Interviewer: What is the target?

Designer: It is eL31, a large ribosomal subunit protein from Aeropyrum pernix. The site spans a helix, several strands and adjoining loops.

Interviewer: Here is the target sequence: MPSEGTWVYVVNLRRVYWGRRTRRAIRAVRMVREFVRRHTKADEVVIDNELNNYIWSRSREKPPARVKIIVSIREEEPEEGGERIRKAVVRLAGRKLRPGRYKG

And the starting antibody Fv: VH: QVQLQQSGPRLVRPSQTLSLTCAISGDSVSSDSAAWSWIRQSPSRGLEWLGRTYYRSDWYNDYAVSVKSRITVNPDTSRNQFTLQLNSVTPEDTALYYCARHDYDYFGYYFDYWGQGTLVTVSS VL: QSALTQPASVSGSPGQSITISCTGTSSDVGGWNYVSWYQQHPDKAPKVLLYEVSNRPSGVSSRFSGSKSGNTASLTISGLQAEDQADYHCSSYTYDSTYVFGGGTKLTVL

Computed backbone of the complex, before any changes:
């Protein structure tokens, strides 16, 4: 059974600088989403405004090279006949919070 | 210890702008591990979160949909305070207004410090 | 009105346990684990009792506990005492990066 919980990660976003400048922030948000899917096996990923704003903070061409995130994972009960979905909600982590597994 | 001290007028006429100030001691309004909110309370609607300001490489705001067209929350780093401006007020904006802090360094999004409250009446 | 639904009032006798419900949607209570509960005595600012559904800040009695199932969060007060007579508010973070509160519940200790 996949576990629910809270994790703090640092995501390396430097690879977005290898592509087109005008799409770097869009790719940075996509990289965060893909990172979360890969590490948590989430079916759905919700990105908080604070995290999105931070990634876009200077311009679409200059996203941060790294971002610290808090990922909360839970499984939702399906509607009729559906499979359980694993949802990740992601927000920006504060400077003092160390990476790792957290209960809350 | 963080303390929030509110100030501002207690009576505002309809169609005018309600302006309140919250002075912060024990923390910085520009702390990148906090956010600064305004919350109001009325007998008919209970507690209602209005909006916040916070600094994360730049300044940002989030506002409740119900007031988004009329509200501005601004920091003042030189005086270590933040303000509420609510335009075009009506008697329905009569409420007890609080400022509040919440800490982003932990997983709990909750308001850990509150101002003393300011009762604002909107009336002719 | 309020975005989250709470009963308007509840009552209990000293020593009993009571539960206050807080019902929202899949985009707030059901979507995030950032549900908090606040106690408010007359003429006082609210004071946090629980955050992140069930966590107690330092100094909050273990008589206060919390849980969540689906779109409904619950606050349970065990061993009810006279000083528990107050208003209780739930709140939740939302997918729109805003906060919403319940309408509040007046607890009367009989």
């Amino acid at each position: 059974m996949p576990s629910e919980g809270t994790w703090v990660y640092v995501v390396n976003l430097r690879r977005v600088y290898w592509g087109r400048r005008t799409r770097r922030a869009i790719r940075a948000v996509r990289m965060v989403r893909e990172f979360v899917r890969r590490h948590t096996k989430a079916d759905e990923v919700v990105i908080d405004n604070e995290l999105n704003n931070y990634i876009w903070s200077r311009s679409r061409e200059k996203p941060p090279a790294r971002v610290k995130i808090i990922v909360s994972i839970r499984e939702e009960e399906p509607e009729e006949g559906g499979e359980r979905i694993r949802k990740a909600v992601v927000r920006l982590a504060g400077r003092k919070l160390r990476p790792g597994r957290y209960k809350g | 210890q963080v303390q929030l001290q509110q100030s501002g007028p207690r009576l505002v006429r309809p169609s005018q702008t309600l302006s309140l100030t919250c002075a912060i001691s024990g923390d910085s309004v520009s702390s990148d591990s906090a956010a600064w909110s305004w919350i109001r309370q009325s007998p008919s609607r209970g507690l209602e979160w209005l909006g916040r300001t916070y600094y994360r490489s730049d300044w940002y705001n989030d506002y409740a949909v119900s007031v988004k067209s009329r509200i501005t929350v601004n920091p003042d780093t030189s005086r270590n305070q933040f303000t509420l401006q609510l335009n075009s007020v009506t008697p329905e904006d009569t409420a007890l207004y609080y400022c509040a802090r919440h800490d982003y360094d932990y997983f709990g999004y909750y308001f850990d410090y509150w101002g003393q409250g300011t009762l604002v009446t909107v009336s002719s | 009105q309020s975005a989250l639904t709470q009963p308007a009032s509840v009552s209990g006798s000293p020593g009993q346990s009571i539960t206050i419900s807080c019902t929202g949607t899949s985009s707030d209570v059901g979507g995030w684990n950032y549900v908090s509960w606040y106690q408010q005595h007359p003429d006082k600012a609210p004071k946090v009792l629980l955050y992140e559904v069930s966590n107690r800040p330092s100094g909050v009695s273990s008589r206060f506990s919390g849980s969540k199932s689906g779109n409904t969060a619950s606050l349970t007060i065990s061993g009810l005492q006279a000083e528990d007579q107050a208003d209780y508010h739930c709140s939740s973070y939302t997918y729109d990066s805003t906060y919403v509160f319940g309408g509040g519940t007046k607890l009367t200790v009989l």

How should we read the results?

Designer: Structures and changes in binding alike are computed, not measured. Binder residues are marked VH or VL, and numbering is sequential along each chain.

Interviewer: What affinity change is expected for VH Y106S + VL S36H?

Designer: A decrease, so the starting design stays. The VH Y106 backbone originally hydrogen-bonds to target R91, while VL S36 makes no lasting contact. The mutant cannot be placed reliably, leaving the cause unclear.

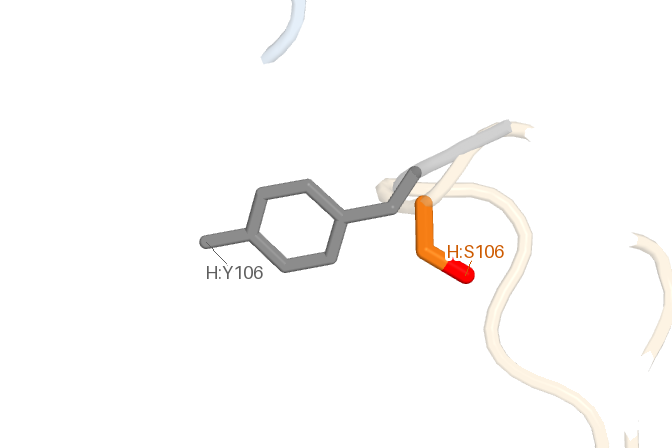
VH Y106S, old side chain gray and new orange; target residues, blue elsewhere, are too distant to appear. Here and below, any dashes link polar atoms that lie close in one sampled model; the text goes by what most predictions agree on, which may be fewer bonds.

Interviewer: Can VH Y106E + VL N33D + VL S36T + VL Y99W out-bind the starting design?

Designer: Yes, slightly, in the prediction, and it becomes the best design so far. VH E106 loses the backbone bond to target R91, VL position 33 still only grazes target R74, and the other two make no steady contact. Nearby, VH Y104 and D105 gain hydrogen bonds to the target backbone at G94 and R95, perhaps offsetting a lost salt bridge to target K96.

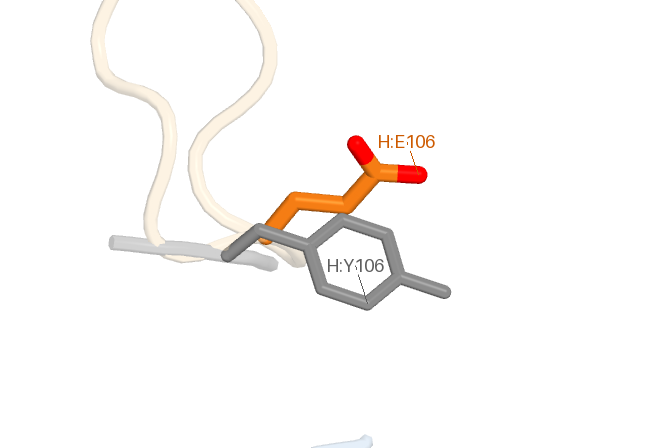
VH Y106E, with no target residue near enough to draw.

Interviewer: Does VH D58H + VL Y95S + VL S97E gain or lose affinity?

Designer: It loses a great deal of predicted affinity and is dropped. Beforehand, VH D58 skims target S57, VL Y95 lies against target V46, K87 and V89, and VL S97 hydrogen-bonds to target D48 and N49. The new pose is uncertain, but removing the ring and putting glutamate beside an aspartate could both hurt.

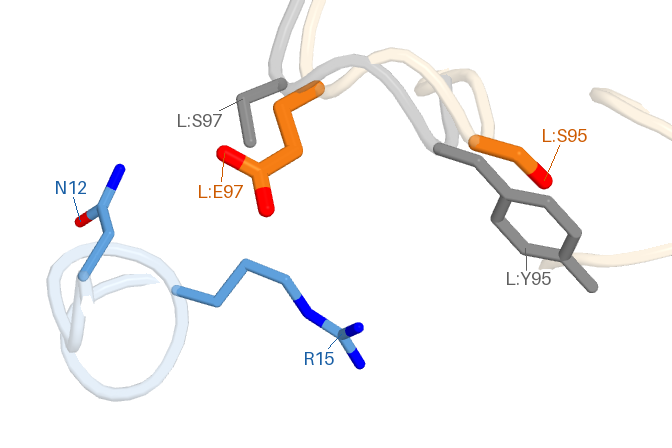
VL Y95S + VL S97E with target N12 and R15, the old binder overlaid on the new pose.

Interviewer: How does VH A35S + VH E106S + VL E52Y + VL D96S change affinity?

Designer: It probably raises it, the model says, and all four carry forward. Where VL E52 just brushes target K103, tyrosine rests against target T6 and K103 and hydrogen-bonds to T6 and S72. The three serines make little or no contact, so the ring is the likeliest contributor, though it is not tested alone.

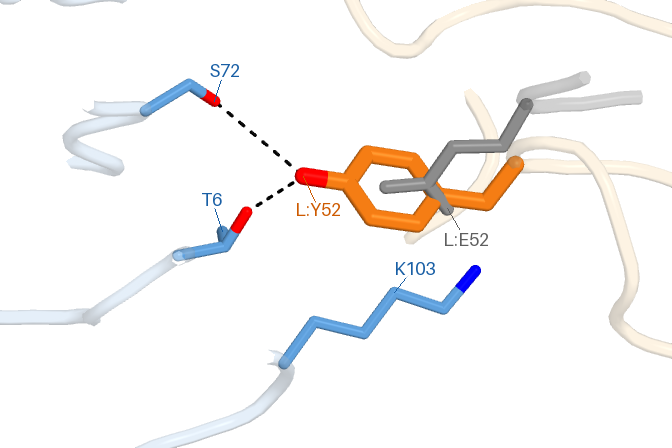
VL E52Y with target T6, S72 and K103.

Interviewer: With VH S35A + VH R56Y + VH D58K, would the complex be more or less stable?

Designer: Slightly less stable, as modelled, so none is kept. VH Y56 retains arginine's contact with target L92 and adds target Y54, A93 and R95, while VH K58 reaches the target S57 backbone. However, VH Y54 loses its hold on target E50 and N53, which may outweigh those gains.

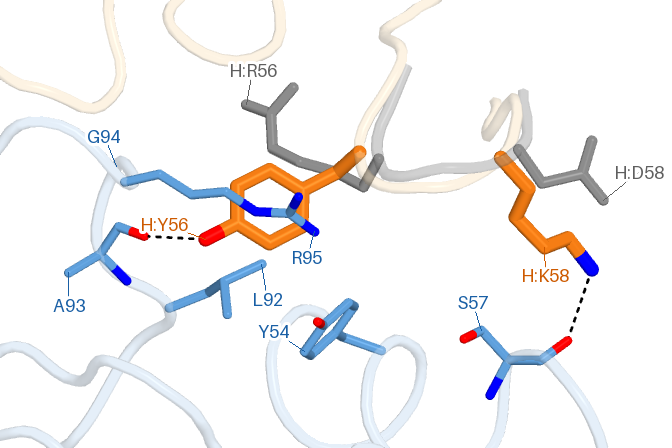
VH R56Y + VH D58K with target Y54, S57, L92 and R95, the old binder overlaid on the new pose.

Interviewer: Is binding better after VH S35A + VH D58K + VH F107Y?

Designer: No, predicted binding is about unchanged, and the best design so far stands. Like phenylalanine, VH Y107 sits against target I70 and Y102, though it loses target T6. VH K58 adds contact with target S57, so small changes may cancel.

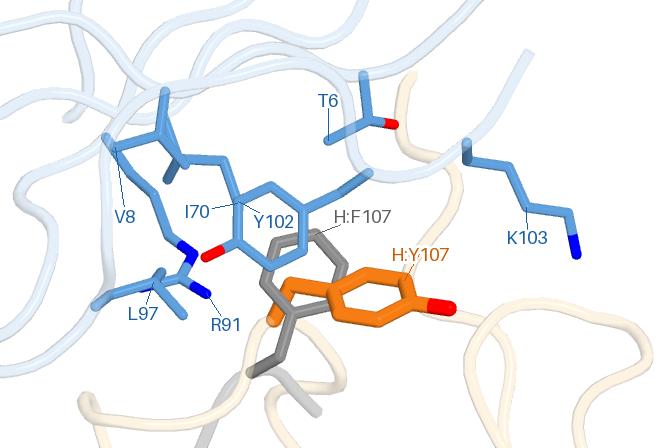
VH F107Y with target T6, I70, L97 and Y102.

Interviewer: What affinity change is expected for VH D58K + VH Y109W?

Designer: None to speak of, so neither is adopted. Tryptophan preserves tyrosine's packing against target R91 but not its hydrogen bond to target E50. VH K58 hardly reaches target S57.

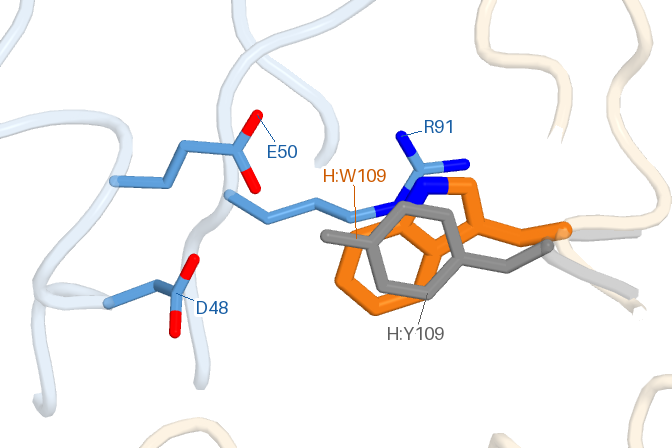
VH Y109W with target D48, E50 and R91.

Interviewer: Can VH S35A + VH D58K + VL S96Y out-bind the best design so far?

Designer: No, it is predicted to fall slightly short and is set aside. VH K58 gains contact with target S57, while the other two positions engage nothing steadily before or after. The contacts don't explain the dip.

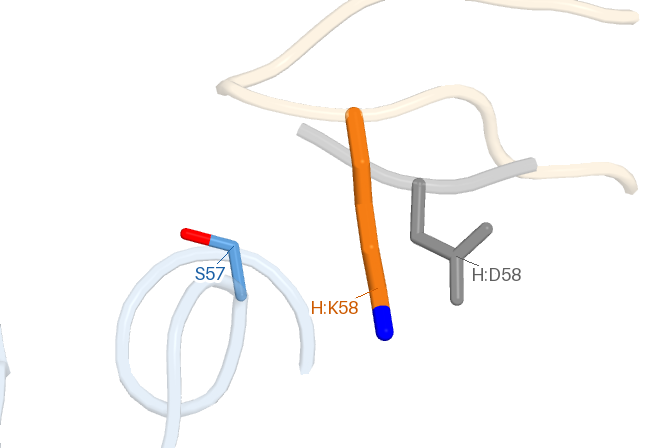
VH D58K with target S57.

Interviewer: Does VH S57E + VH D58K + VH H102E gain or lose affinity?

Designer: It gains predicted affinity, and all three are kept. These positions start with little or no contact. Now VH E57 lies against Y54 and S57 on the target helix, VH K58 hydrogen-bonds to the target S57 backbone, and VH E102 in CDR-H3 forms a salt bridge with target R91. Earlier mutants with the lysine show no gain, which points toward the glutamates.

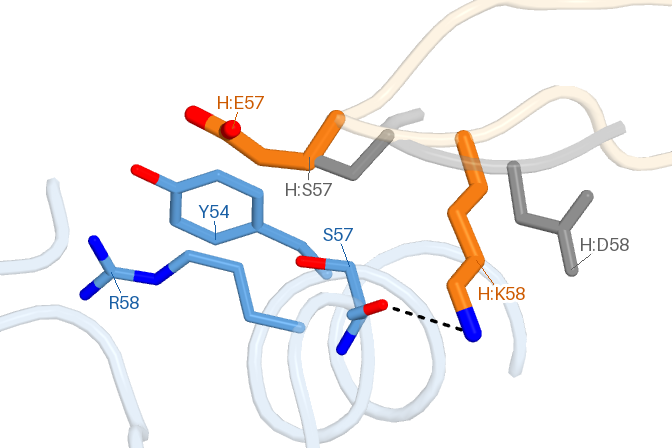
VH S57E + VH D58K with target Y54, S57 and R58.

Interviewer: How does VH Y60Q + VL G30D + VL Y34F change affinity?

Designer: It is expected to lower it sharply, and the mutant is discarded. Beforehand, VH Y60 covers target N53 and S57, the VL G30 backbone bonds to target R74, and VL Y34 leans on target R91. No dependable pose emerges, but losing a ring on the helix or glycine's flexibility might be responsible.

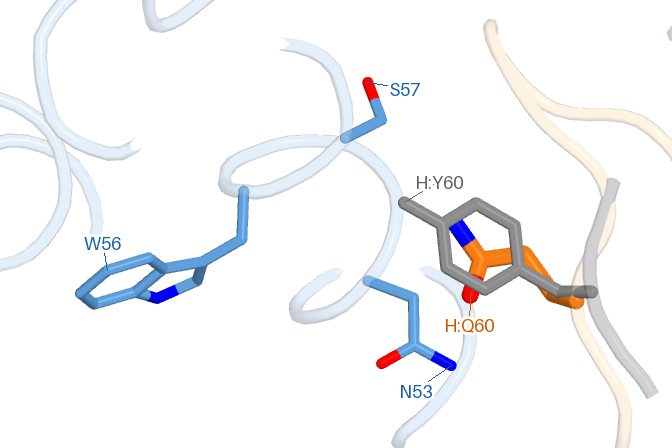
VH Y60Q with target N53, W56 and S57.

Interviewer: Would VH S35A + VH E57S + VH E102Q make the complex more or less stable?

Designer: Less stable, by computation, so it is not retained. Neutral VH Q102 loses the salt bridge to target R91, and the shorter VH S57 gives up most of its helix contact. Either loss could matter.

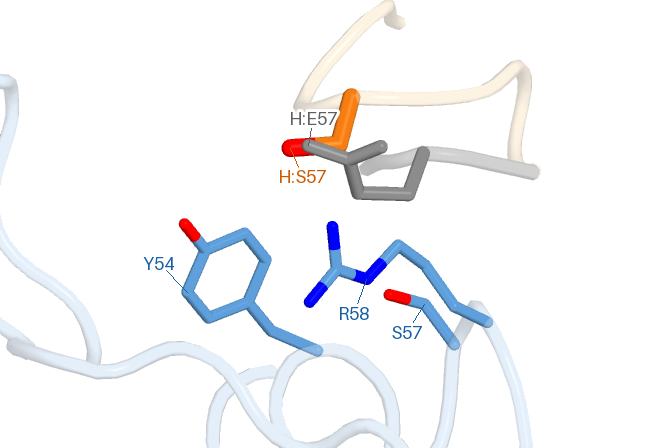
VH E57S with target Y54, S57 and R58.

Interviewer: Is binding better after VH S35A + VH Y109W + VL R56K?

Designer: No, it is predicted to be worse, and nothing carries forward. Only VH position 109 contacts the target, where tryptophan keeps R91 but loses I70 and a bond to the L92 backbone. The VH E102 salt bridge also disappears. Tryptophan seems tolerated before that bridge exists, so it may be crowding the newer arrangement.

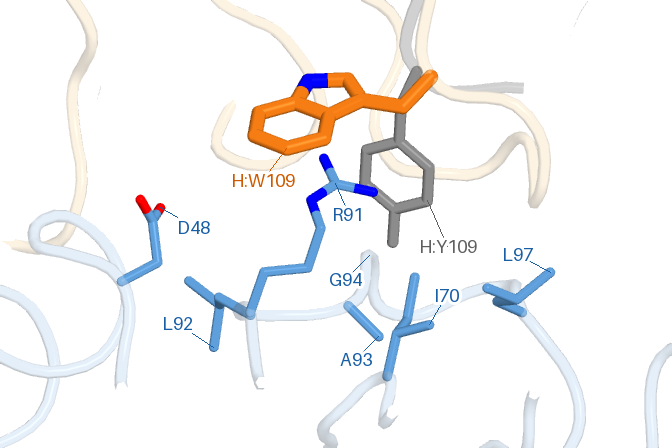
VH Y109W with target I70, R91 and L92.

Interviewer: What affinity change is expected for VL S54K?

Designer: A decrease, so serine stays. This lone CDR-L2 substitution trades a hydrogen bond to target K103 for a glancing touch on target G104. Lysine plausibly sits poorly near another lysine, and VH K58 and Y60 also lose packing against target S57.

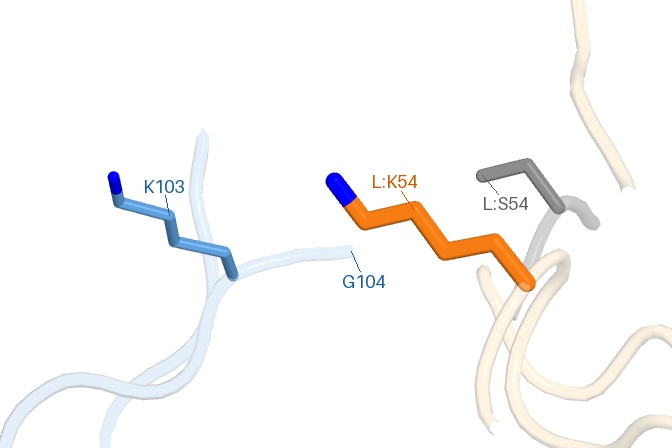
VL S54K with target K103 and G104.

Interviewer: Can VH S35A + VH E57S + VH E102Y out-bind the best design so far?

Designer: No, it falls short in the prediction. VH Y102 hydrogen-bonds to target E50 in place of the salt bridge to target R91, VH S57 loses target Y54, and VH A35 merely grazes target E50. This again suggests that one or both glutamates help.

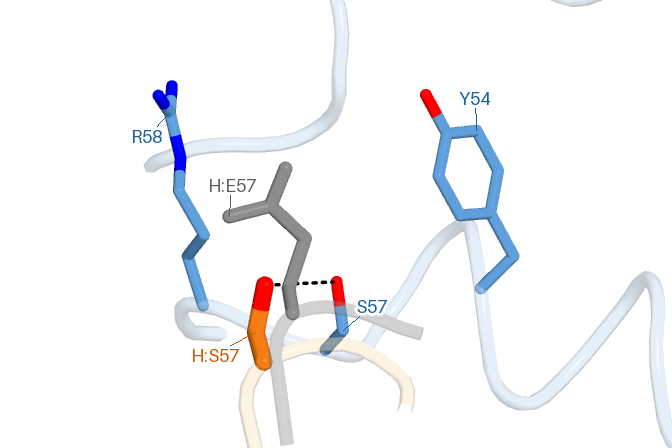
VH E57S beside target Y54, S57 and R58.

Interviewer: Which design is best overall?

Designer: The one completed by VH S57E + VH D58K + VH H102E: VH: QVQLQQSGPRLVRPSQTLSLTCAISGDSVSSDSASWSWIRQSPSRGLEWLGRTYYREKWYNDYAVSVKSRITVNPDTSRNQFTLQLNSVTPEDTALYYCAREDYDSFGYYFDYWGQGTLVTVSS VL: QSALTQPASVSGSPGQSITISCTGTSSDVGGWDYVTWYQQHPDKAPKVLLYYVSNRPSGVSSRFSGSKSGNTASLTISGLQAEDQADYHCSSYTYSSTWVFGGGTKLTVL

It also carries VH A35S + VH Y106S + VL N33D + VL S36T + VL E52Y + VL D96S + VL Y99W. Its predicted binding is far better than the starting design's, with moderate confidence in the interface.

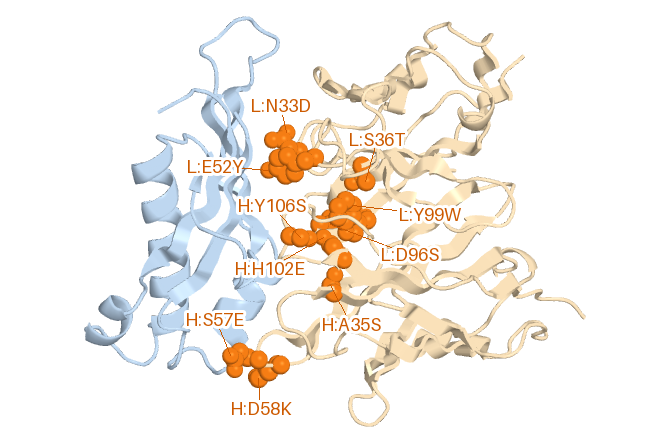
The final complex, target pale blue and binder pale orange, with changed side chains as orange spheres.

Interviewer: What does this target want from a binder?

Designer: The predictions favor aromatic rings across the site: VH Y54 and Y60 on the helix, and VH F107, VH Y109, VL Y52 and VL Y95 on the strands. They favor complementary charges, with VH E102 facing target R91, VH D32 facing target R95, and VH R52 and R56 facing target E50. Long side chains at VH 57 and 58 reach the helix, while small hydroxyl-bearing ones at VL 54 and 97 suit target K103 and D48. They disfavor lysine at VL 54 and, on evidence from combined substitutions only, losing the charge at VH 102, removing the rings at VH 60 or VL 95, or placing an acid beside target D48.